Engineer: A leucine sits between a proline and an arginine in one loop of our target, a STAS domain-containing protein from Micromonosporaceae, possibly shown here as a single domain. The binder is a nanobody, numbered sequentially.

Target: MTTATVDVTTSSDGTLVIHPLGRLDAEDTIGLRRTVVRAIRHDRPLRLVLDLTDAVDLDPINLGTLAAACHLGDDHQVAVFLDHRSPALAERLHAAGVPRHRLRHVS

Starting binder: QVQLVESGGGSVQAGGSLRLSCAASGYTLSDAIVAWFRQAPGKGDERVAVIVVSTGRTNYADSVKGRFTISQDNAKNTVYLQMNSLKPEDTALYYCASLYSVGPYDEQLNWGQGTQVTVSS

Structure prediction before any mutation:
């Protein structure tokens, strides 16, 4: 099983982008959570995008982690958005506690 | 046509005060999140203050708590940063940014050009 890579970049408009690639197993979830928490609590951009368009097999623990990231963002005035290409994934994320206005469908 | 413009920077002695302004044109800040950032020589960017304009909620970096105050004047479409008890380490380029989201597919992140603050001992 190949461990997922988490890319962190800053877009030209100043948006911080966290981009997981591949399967997110339990060990990768810990690294993803750490990266997201640092971005929100330390870096504190106005906008943080979690780009899920290349993530494969999101374990239910990841759904809860991503929902928690949205609430942590609200507490720190960091606007967190989750970019996806799958309406089924979006519904799973919403059921896990992600507000609909944080879910962005990307073609 | 959409702009954020900072003003009010300058040179002061330690212990002095300055008020920075961040004025928007071409759009309204009333539903935006507005933040002040600073970049000191040889250091990365630091978010010093943020305001959710619709609610008035604010947050501050630990380095400026108790000394800086962010506020809004919606009639002037302007956000202010009142900086008191200034220290030499507050010397930086100060710039504002706004985030206005009209929906999940229509988000606008705008940046000002910055205004220099220099605090001498």
């Amino acid at each position: 099983m190949t461990t997922a890579t988490v890319d962190v970049t800053t877009s030209s408009d100043g948006t911080l982008v966290i981009h997981p690639l591949g399967r997110l197993d339990a060990e990768d979830t810990i690294g993803l959570r750490r990266t997201v928490v640092r971005a929100i609590r330390h870096d504190r951009p106005l906008r943080l995008v979690l780009d899920l368009t290349d993530a494969v097999d999101l374990d239910p623990i990841n759904l809860g982690t991503l929902a928690a990231a949205c609430h942590l963002g609200d507490d720190h005035q960091v606007a967190v958005f989750l970019d996806h290409r799958s309406p089924a994934l979006a519904e799973r994320l919403h059921a896990a506690g992600v507000p609909r206005h944080r879910l962005r469908h990307v073609s | 046509q959409v702009q954020l413009v900072e003003s009010g920077g300058g040179s002061v002695q330690a212990g002095g005060s300055l008020r920075l302004s961040c004025a928007a044109s071409g759009y309204t800040l009333s539903d935006a999140i507005v933040a002040w950032f600073r970049q000191a020589p040889g250091k990365g960017d630091e978010r010093v203050a943020v305001i959710v304009v619709s609610t008035g909620r604010t947050n501050y970096a630990d380095s400026v708590k108790g000394r800086f105050t962010i506020s809004q004047d919606n009639a002037k479409n302007t956000v202010y940063l009142q900086m008191n008890s200034l220290k030499p380490e507050d010397t930086a380029l100060y710039y504002c940014a706004s985030l206005y989201s009209v929906g999940p597919y229509d988000e606008q992140l705008n940046w000002g050009q910055g205004t220099q603050v220099t605090v001498s001992s």

How do they meet?

Analyst: Every structure and outcome here is a model's prediction, and none comes from an experiment. That leucine, target L46, lies against binder I33, A35, F37 and L109. CDR2 meets target Q77, while CDR3 reaches target R47, F81 and R104. This design is our initial baseline.

Engineer: Binder P104, in CDR3, has no steady contact with the target. With P104->L, would binding get stronger?

Analyst: No, predicted binding stays about the same, so the baseline stands. The leucine finds no lasting partner either, and binder Y105 loses its packing on target R104 at no evident cost.

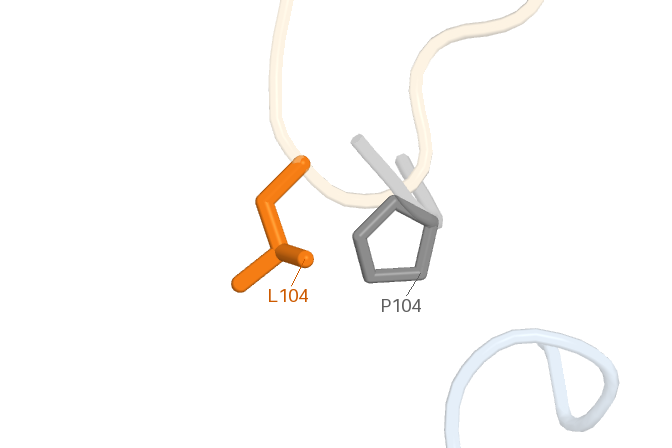
P104->L with the old binder overlaid on the new pose, old side chain gray and new orange; target residues, blue in close-ups, are too distant to appear. Each close-up shows one of several predicted models, with close polar atoms joined by dashes; only those that persist from model to model count as bonds in the text.

Engineer: In CDR3, E107 packs on target F81 and forms a salt bridge with target R104, while L109 lies against target L46 and R47. Would E107->A/L109->P make the complex more or less stable?

Analyst: Far less stable in the prediction, with no reliable pose. Alanine gives up the charge and most of the side chain, and proline restricts the backbone. Either could be responsible.

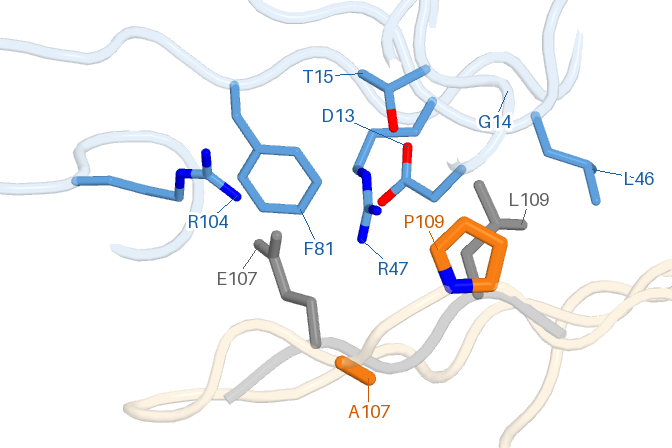
E107->A/L109->P overlaid on the earlier pose, near target L46, R47, F81 and R104.

Engineer: The candidate V50->N/L109->H changes that same leucine and a CDR2 valine resting against target Q77. Would it lose grip?

Analyst: Yes, its predicted grip loosens sharply, and the model cannot place it with confidence. Both substitutions put polar groups where hydrocarbon was packed, which may bury them without hydrogen-bond partners.

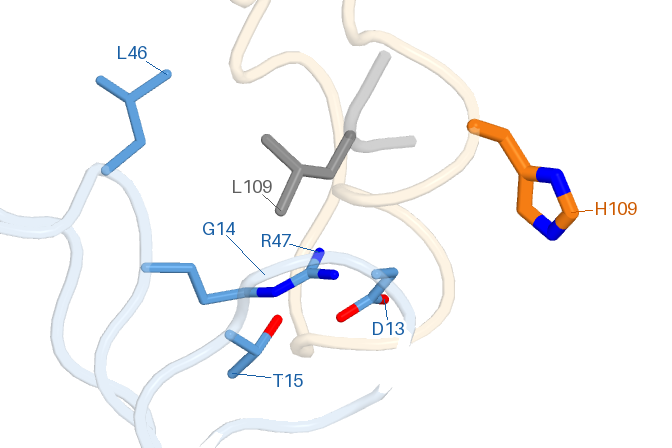
L109->H overlaid on the earlier pose, beside target D13, L46 and R47.

Engineer: Take L109->I alone, again at the contact with target L46 and R47. Would binding strengthen?

Analyst: Yes, it is predicted to strengthen, and this becomes the baseline. Isoleucine keeps both contacts and adds target D13, while binder V52 gains packing on target Q77. It is equally hydrophobic but branches closer to the backbone, which may fit this space better.

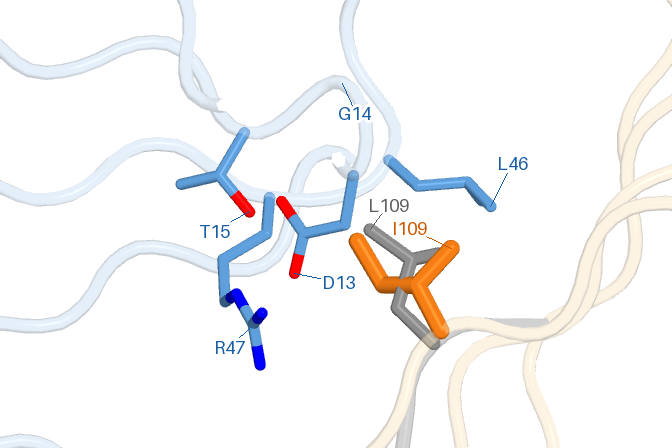
L109->I among target D13, G14, T15, L46 and R47.

Engineer: A35 in CDR1 packs on target L46, and R57 in CDR2 only grazes target D74, D75 and Q77. What does A35->F/R57->Q do to stability?

Analyst: The modelled complex is much less stable and has no trustworthy pose. A phenyl ring may crowd the space L46 occupies, though the loss of arginine's charge could also matter.

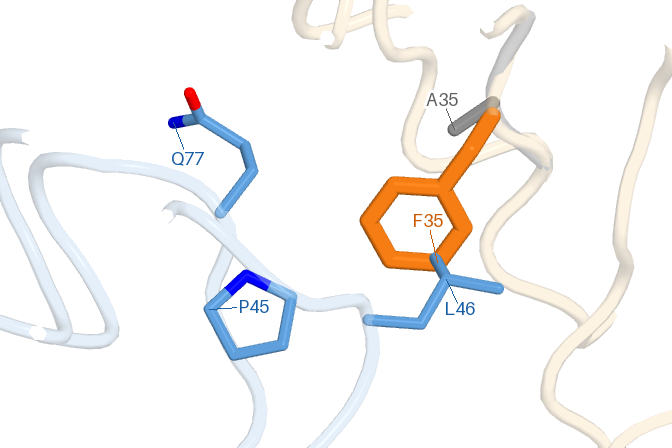
A35->F overlaid on the earlier pose, near target P45, L46 and Q77.

Engineer: Binder Y105 now just brushes target L103, and I109 sits against target D13, L46 and R47. Would Y105->W/I109->Y loosen the grip?

Analyst: Yes, greatly, according to the prediction, and no convincing arrangement emerges. Tyrosine may be too large for the space isoleucine fills, but the tryptophan's share is unknown.

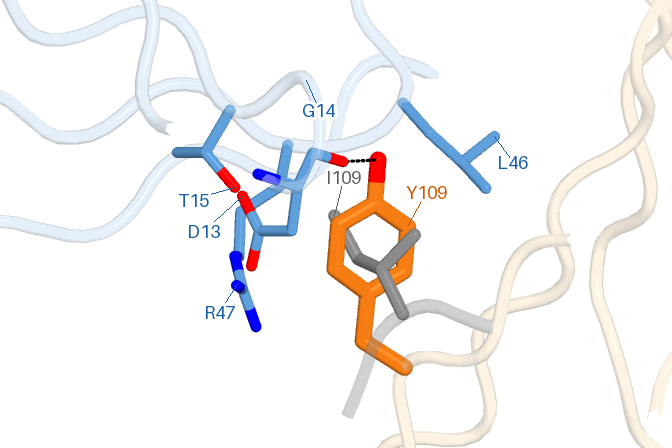
I109->Y beside target D13, L46 and R47.

Engineer: L99 in CDR3 packs on target R47. Would L99->T/Y105->N, which also replaces the tyrosine skimming target L103, bind more strongly?

Analyst: No, binding is expected to weaken severely, and the pose is uncertain. Both residues become smaller and more polar. An arginine has a hydrocarbon stem that leucine can cover, and threonine may be too short for that job.

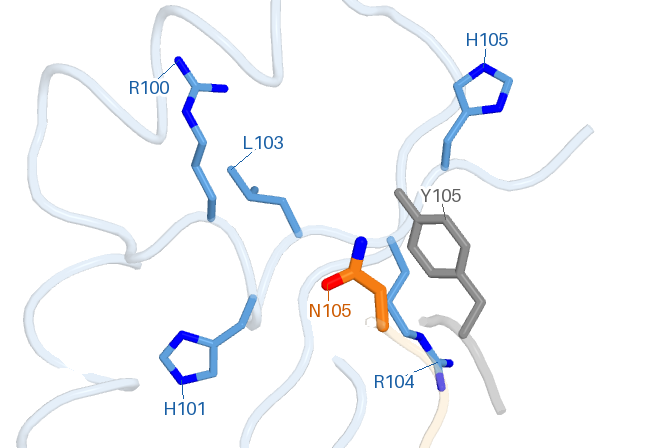
Y105->N near target R100, H101, L103, R104 and H105.

Engineer: R57->K/I109->L changes the light contact with target D74, D75 and Q77, and the packing on target D13, L46 and R47. More stable or less?

Analyst: About equally stable, as computed, so we keep the baseline. Lysine only brushes Q77. Leucine holds L46 and R47 and trades D13 for target G14, which binder W111 also meets, while binder V52 leaves Q77. The tie tempers the case for isoleucine over leucine, unless lysine compensates.

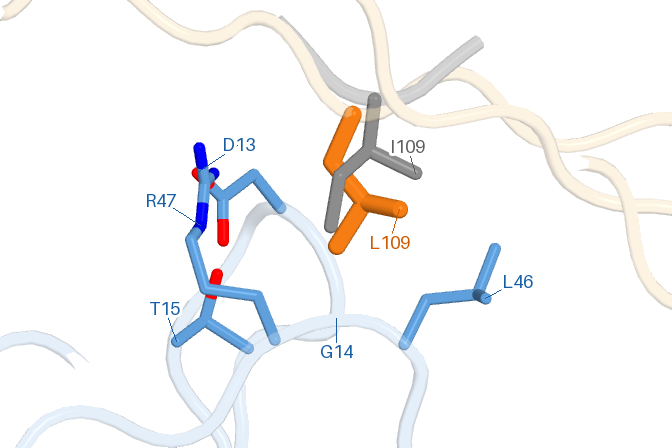
I109->L among target D13, G14, T15, L46 and R47.

Engineer: In CDR3, S98 makes glancing contact with target L46, and L99 lies along target R47. Would S98->T/L99->Y lose grip?

Analyst: Yes, the predicted grip is far looser, with no dependable pose. Both substitutions add bulk near the central target loop, so crowding is plausible.

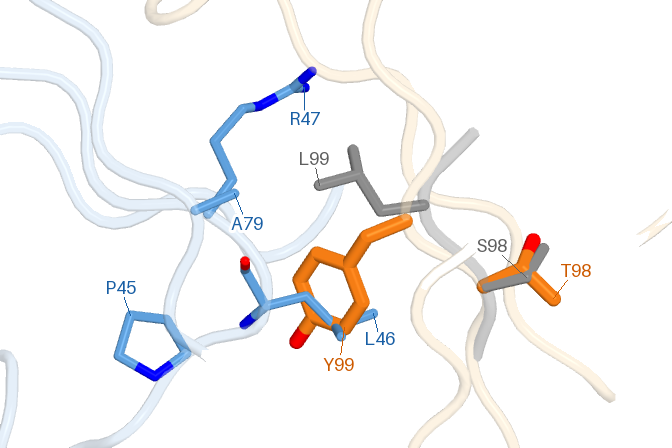
S98->T/L99->Y overlaid on the earlier pose, with target P45, L46, R47 and A79.

Engineer: Binder E107 packs on target F81 and makes a backbone hydrogen bond to target R47. I109 touches target D13, L46 and R47. Would E107->Y/I109->R strengthen binding?

Analyst: No, predicted binding falls steeply, and the model settles on no clear pose. Arginine at 109 would bring a positive charge beside target R47 and into hydrophobic packing. That seems a likely problem, although the tyrosine isn't cleared.

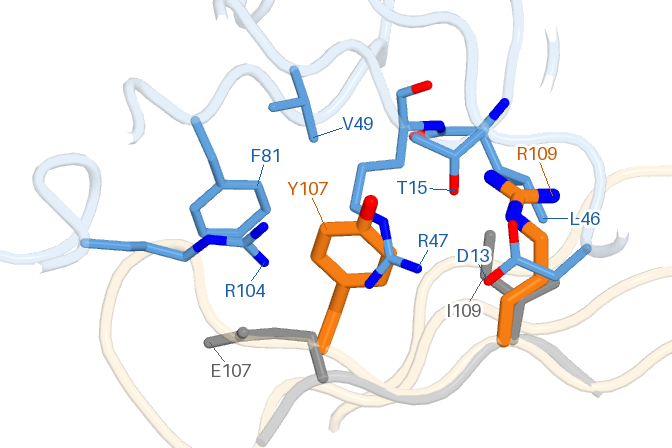
E107->Y/I109->R overlaid on the earlier pose, near target D13, L46, R47, F81 and R104.

Engineer: A97->T/L99->Y replaces a CDR3 alanine that hardly meets target L46, plus the leucine on target R47. How stable is that complex?

Analyst: Far less stable by prediction, again without a credible pose. Tyrosine at 99 is common to two poor candidates, which suggests it fits badly, but each also adds a threonine nearby.

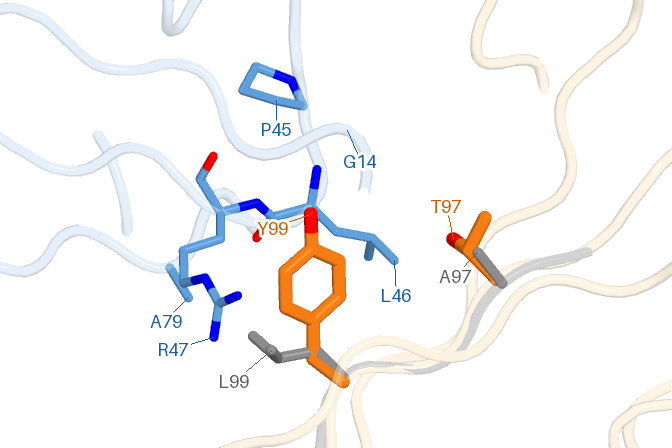
A97->T/L99->Y overlaid on the earlier pose, near target P45, L46, R47 and A79.

Engineer: N59 in CDR2 hydrogen-bonds to target Q77. Would N59->Y lose grip?

Analyst: Yes, the modelled grip loosens a great deal. Tyrosine packs on Q77 without the hydrogen bond. Binder I33 also loses target L46, and binder V52 loses Q77. The small amide probably makes a precise polar contact that a ring cannot reproduce without shifting the binder.

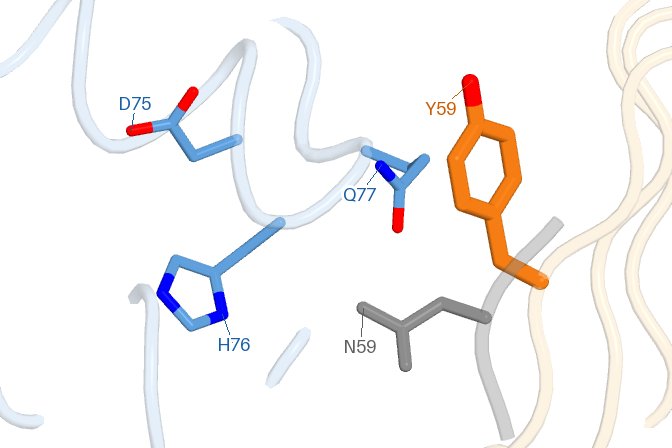
N59->Y beside target D75, H76 and Q77.

Engineer: Binder Y105 has only its faint contact with target L103. Would Y105->L give stronger binding?

Analyst: No, expected binding is about the same, and the baseline stays. Leucine packs on target H101, while binder V52 slips off target Q77. Position 105 apparently doesn't need an aromatic ring.

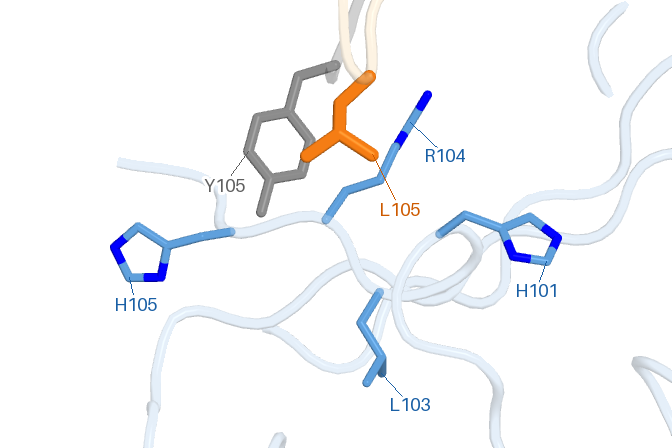
Y105->L near target H101, L103, R104 and H105.

Engineer: V52 in CDR2 packs against target Q77. Does V52->N make the complex more or less stable?

Analyst: More stable, the model predicts, and it becomes the baseline. Asparagine only grazes Q77, so the contacts don't explain the gain. A small polar group may be comfortable beside a glutamine.

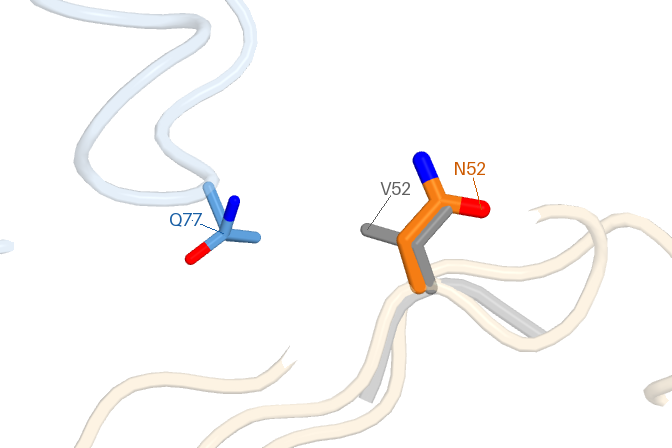
V52->N next to target Q77.

Engineer: Would N52->H, replacing that light touch on target Q77, lose grip?

Analyst: Yes, its predicted grip loosens. Histidine meets Q77 just as lightly, so again the contacts say little. Polarity alone seems insufficient, and size or shape may count.

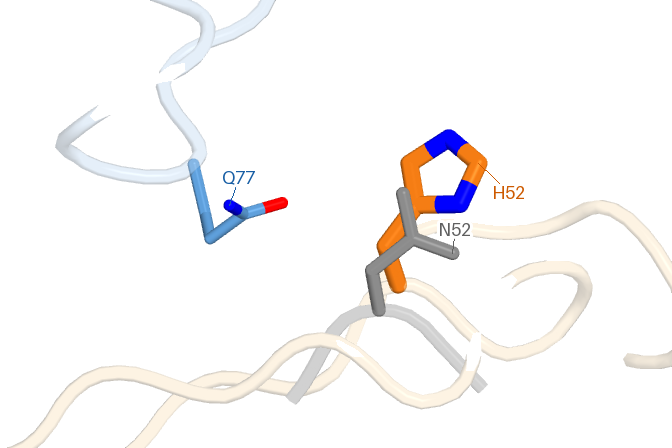
N52->H next to target Q77.

Engineer: Binder Y105 now skims target R100, H101 and L103. E107 still has its packing on target F81 and its backbone bond to target R47. Would Y105->L/E107->W bind more strongly?

Analyst: Yes, predicted binding is stronger, and both substitutions enter the baseline. Leucine packs on H101, and tryptophan keeps the backbone bond and the F81 contact. Its broad ring plausibly covers phenylalanine better than glutamate does. Y105->L alone was neutral, which hints at the tryptophan, but that was on an earlier baseline, so the gain belongs to the pair.

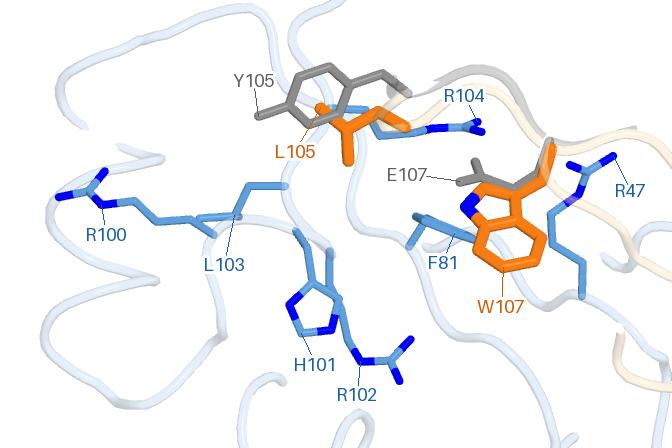
Y105->L/E107->W near target R47, F81, H101 and R104.

Engineer: I33 in CDR1 packs on target L46. N59 hydrogen-bonds to target Q77 and now to the backbone of target D75. Is the complex more or less stable with I33->W/N59->H?

Analyst: Less stable, as modelled. Tryptophan packs on target A79 instead of L46, and histidine rests on target H76 and Q77 without either hydrogen bond. Binder A35 and F37 lose L46, and binder R57 swaps a salt bridge with D75 for packing on Q77. The larger side chains seem to displace the binder, though neither can be singled out.

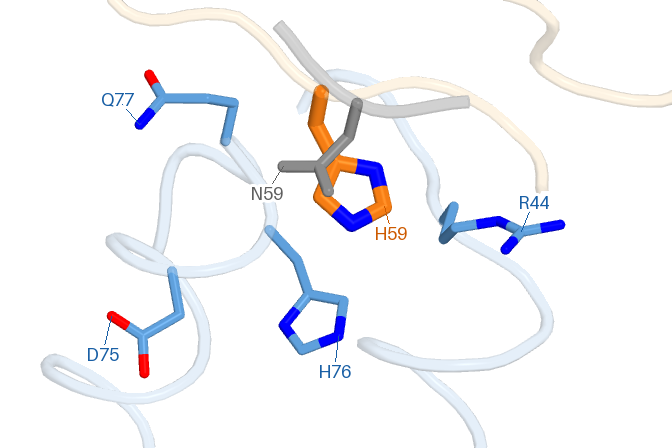
N59->H near target R44, D75, H76 and Q77.

Engineer: T58 in CDR2 scarcely reaches target Q77. Would T58->V lose grip?

Analyst: No, its predicted grip stays about the same, and the baseline is unchanged. Valine has no steady target contact. It resembles threonine in shape, and the hydroxyl apparently adds little to this interface.

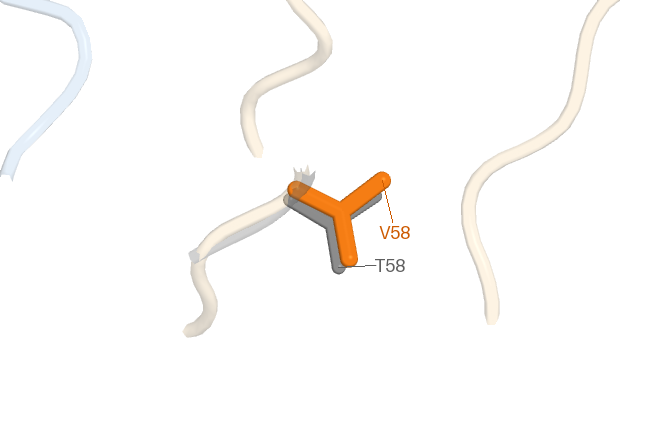
T58->V, with no target residue near enough to be drawn.

Engineer: Which design comes out best overall?

Analyst: The one carrying V52->N/Y105->L/E107->W/L109->I. Its predicted binding is far better than the starting design's, and the model is confident in its interface.

Final binder: QVQLVESGGGSVQAGGSLRLSCAASGYTLSDAIVAWFRQAPGKGDERVAVINVSTGRTNYADSVKGRFTISQDNAKNTVYLQMNSLKPEDTALYYCASLYSVGPLDWQINWGQGTQVTVSS

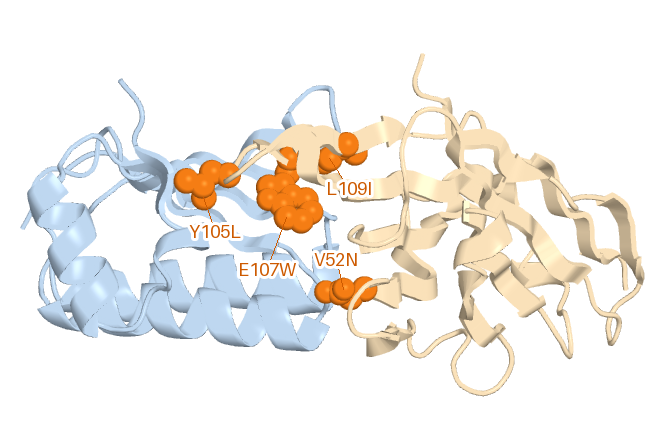
The whole final complex, target pale blue and binder pale orange, with side chains that differ from the start as orange spheres.

Engineer: So what does this target want from a binder?

Analyst: The predictions favor a close hydrophobic fit around target L46, supplied by binder I33, A35, F37, L99 and I109. Leucine at 99 and isoleucine or leucine at 109 also cover target R47. Nearby, they favor tryptophan at 107 on target F81, paired with leucine at 105 on target H101, while binder W111 hydrogen-bonds to the backbone of target D13.

Around target D75 to Q77, they favor well-placed polar groups. Binder N59 supplies hydrogen bonds, binder R57 pairs with D75, and the binder's own R47 bonds to the backbone of target H76 and Q77, despite the like charge of target R44 nearby. Binder V50 packs on Q77, and asparagine is preferred at 52. Binder positions 58 and 104 appear to contribute little.

The predictions argue against the rings tried at binder positions 52 and 59. They also discourage extra bulk at 33, 35 and 99, and proline, rings or charge at 109, though those warnings rest on paired substitutions.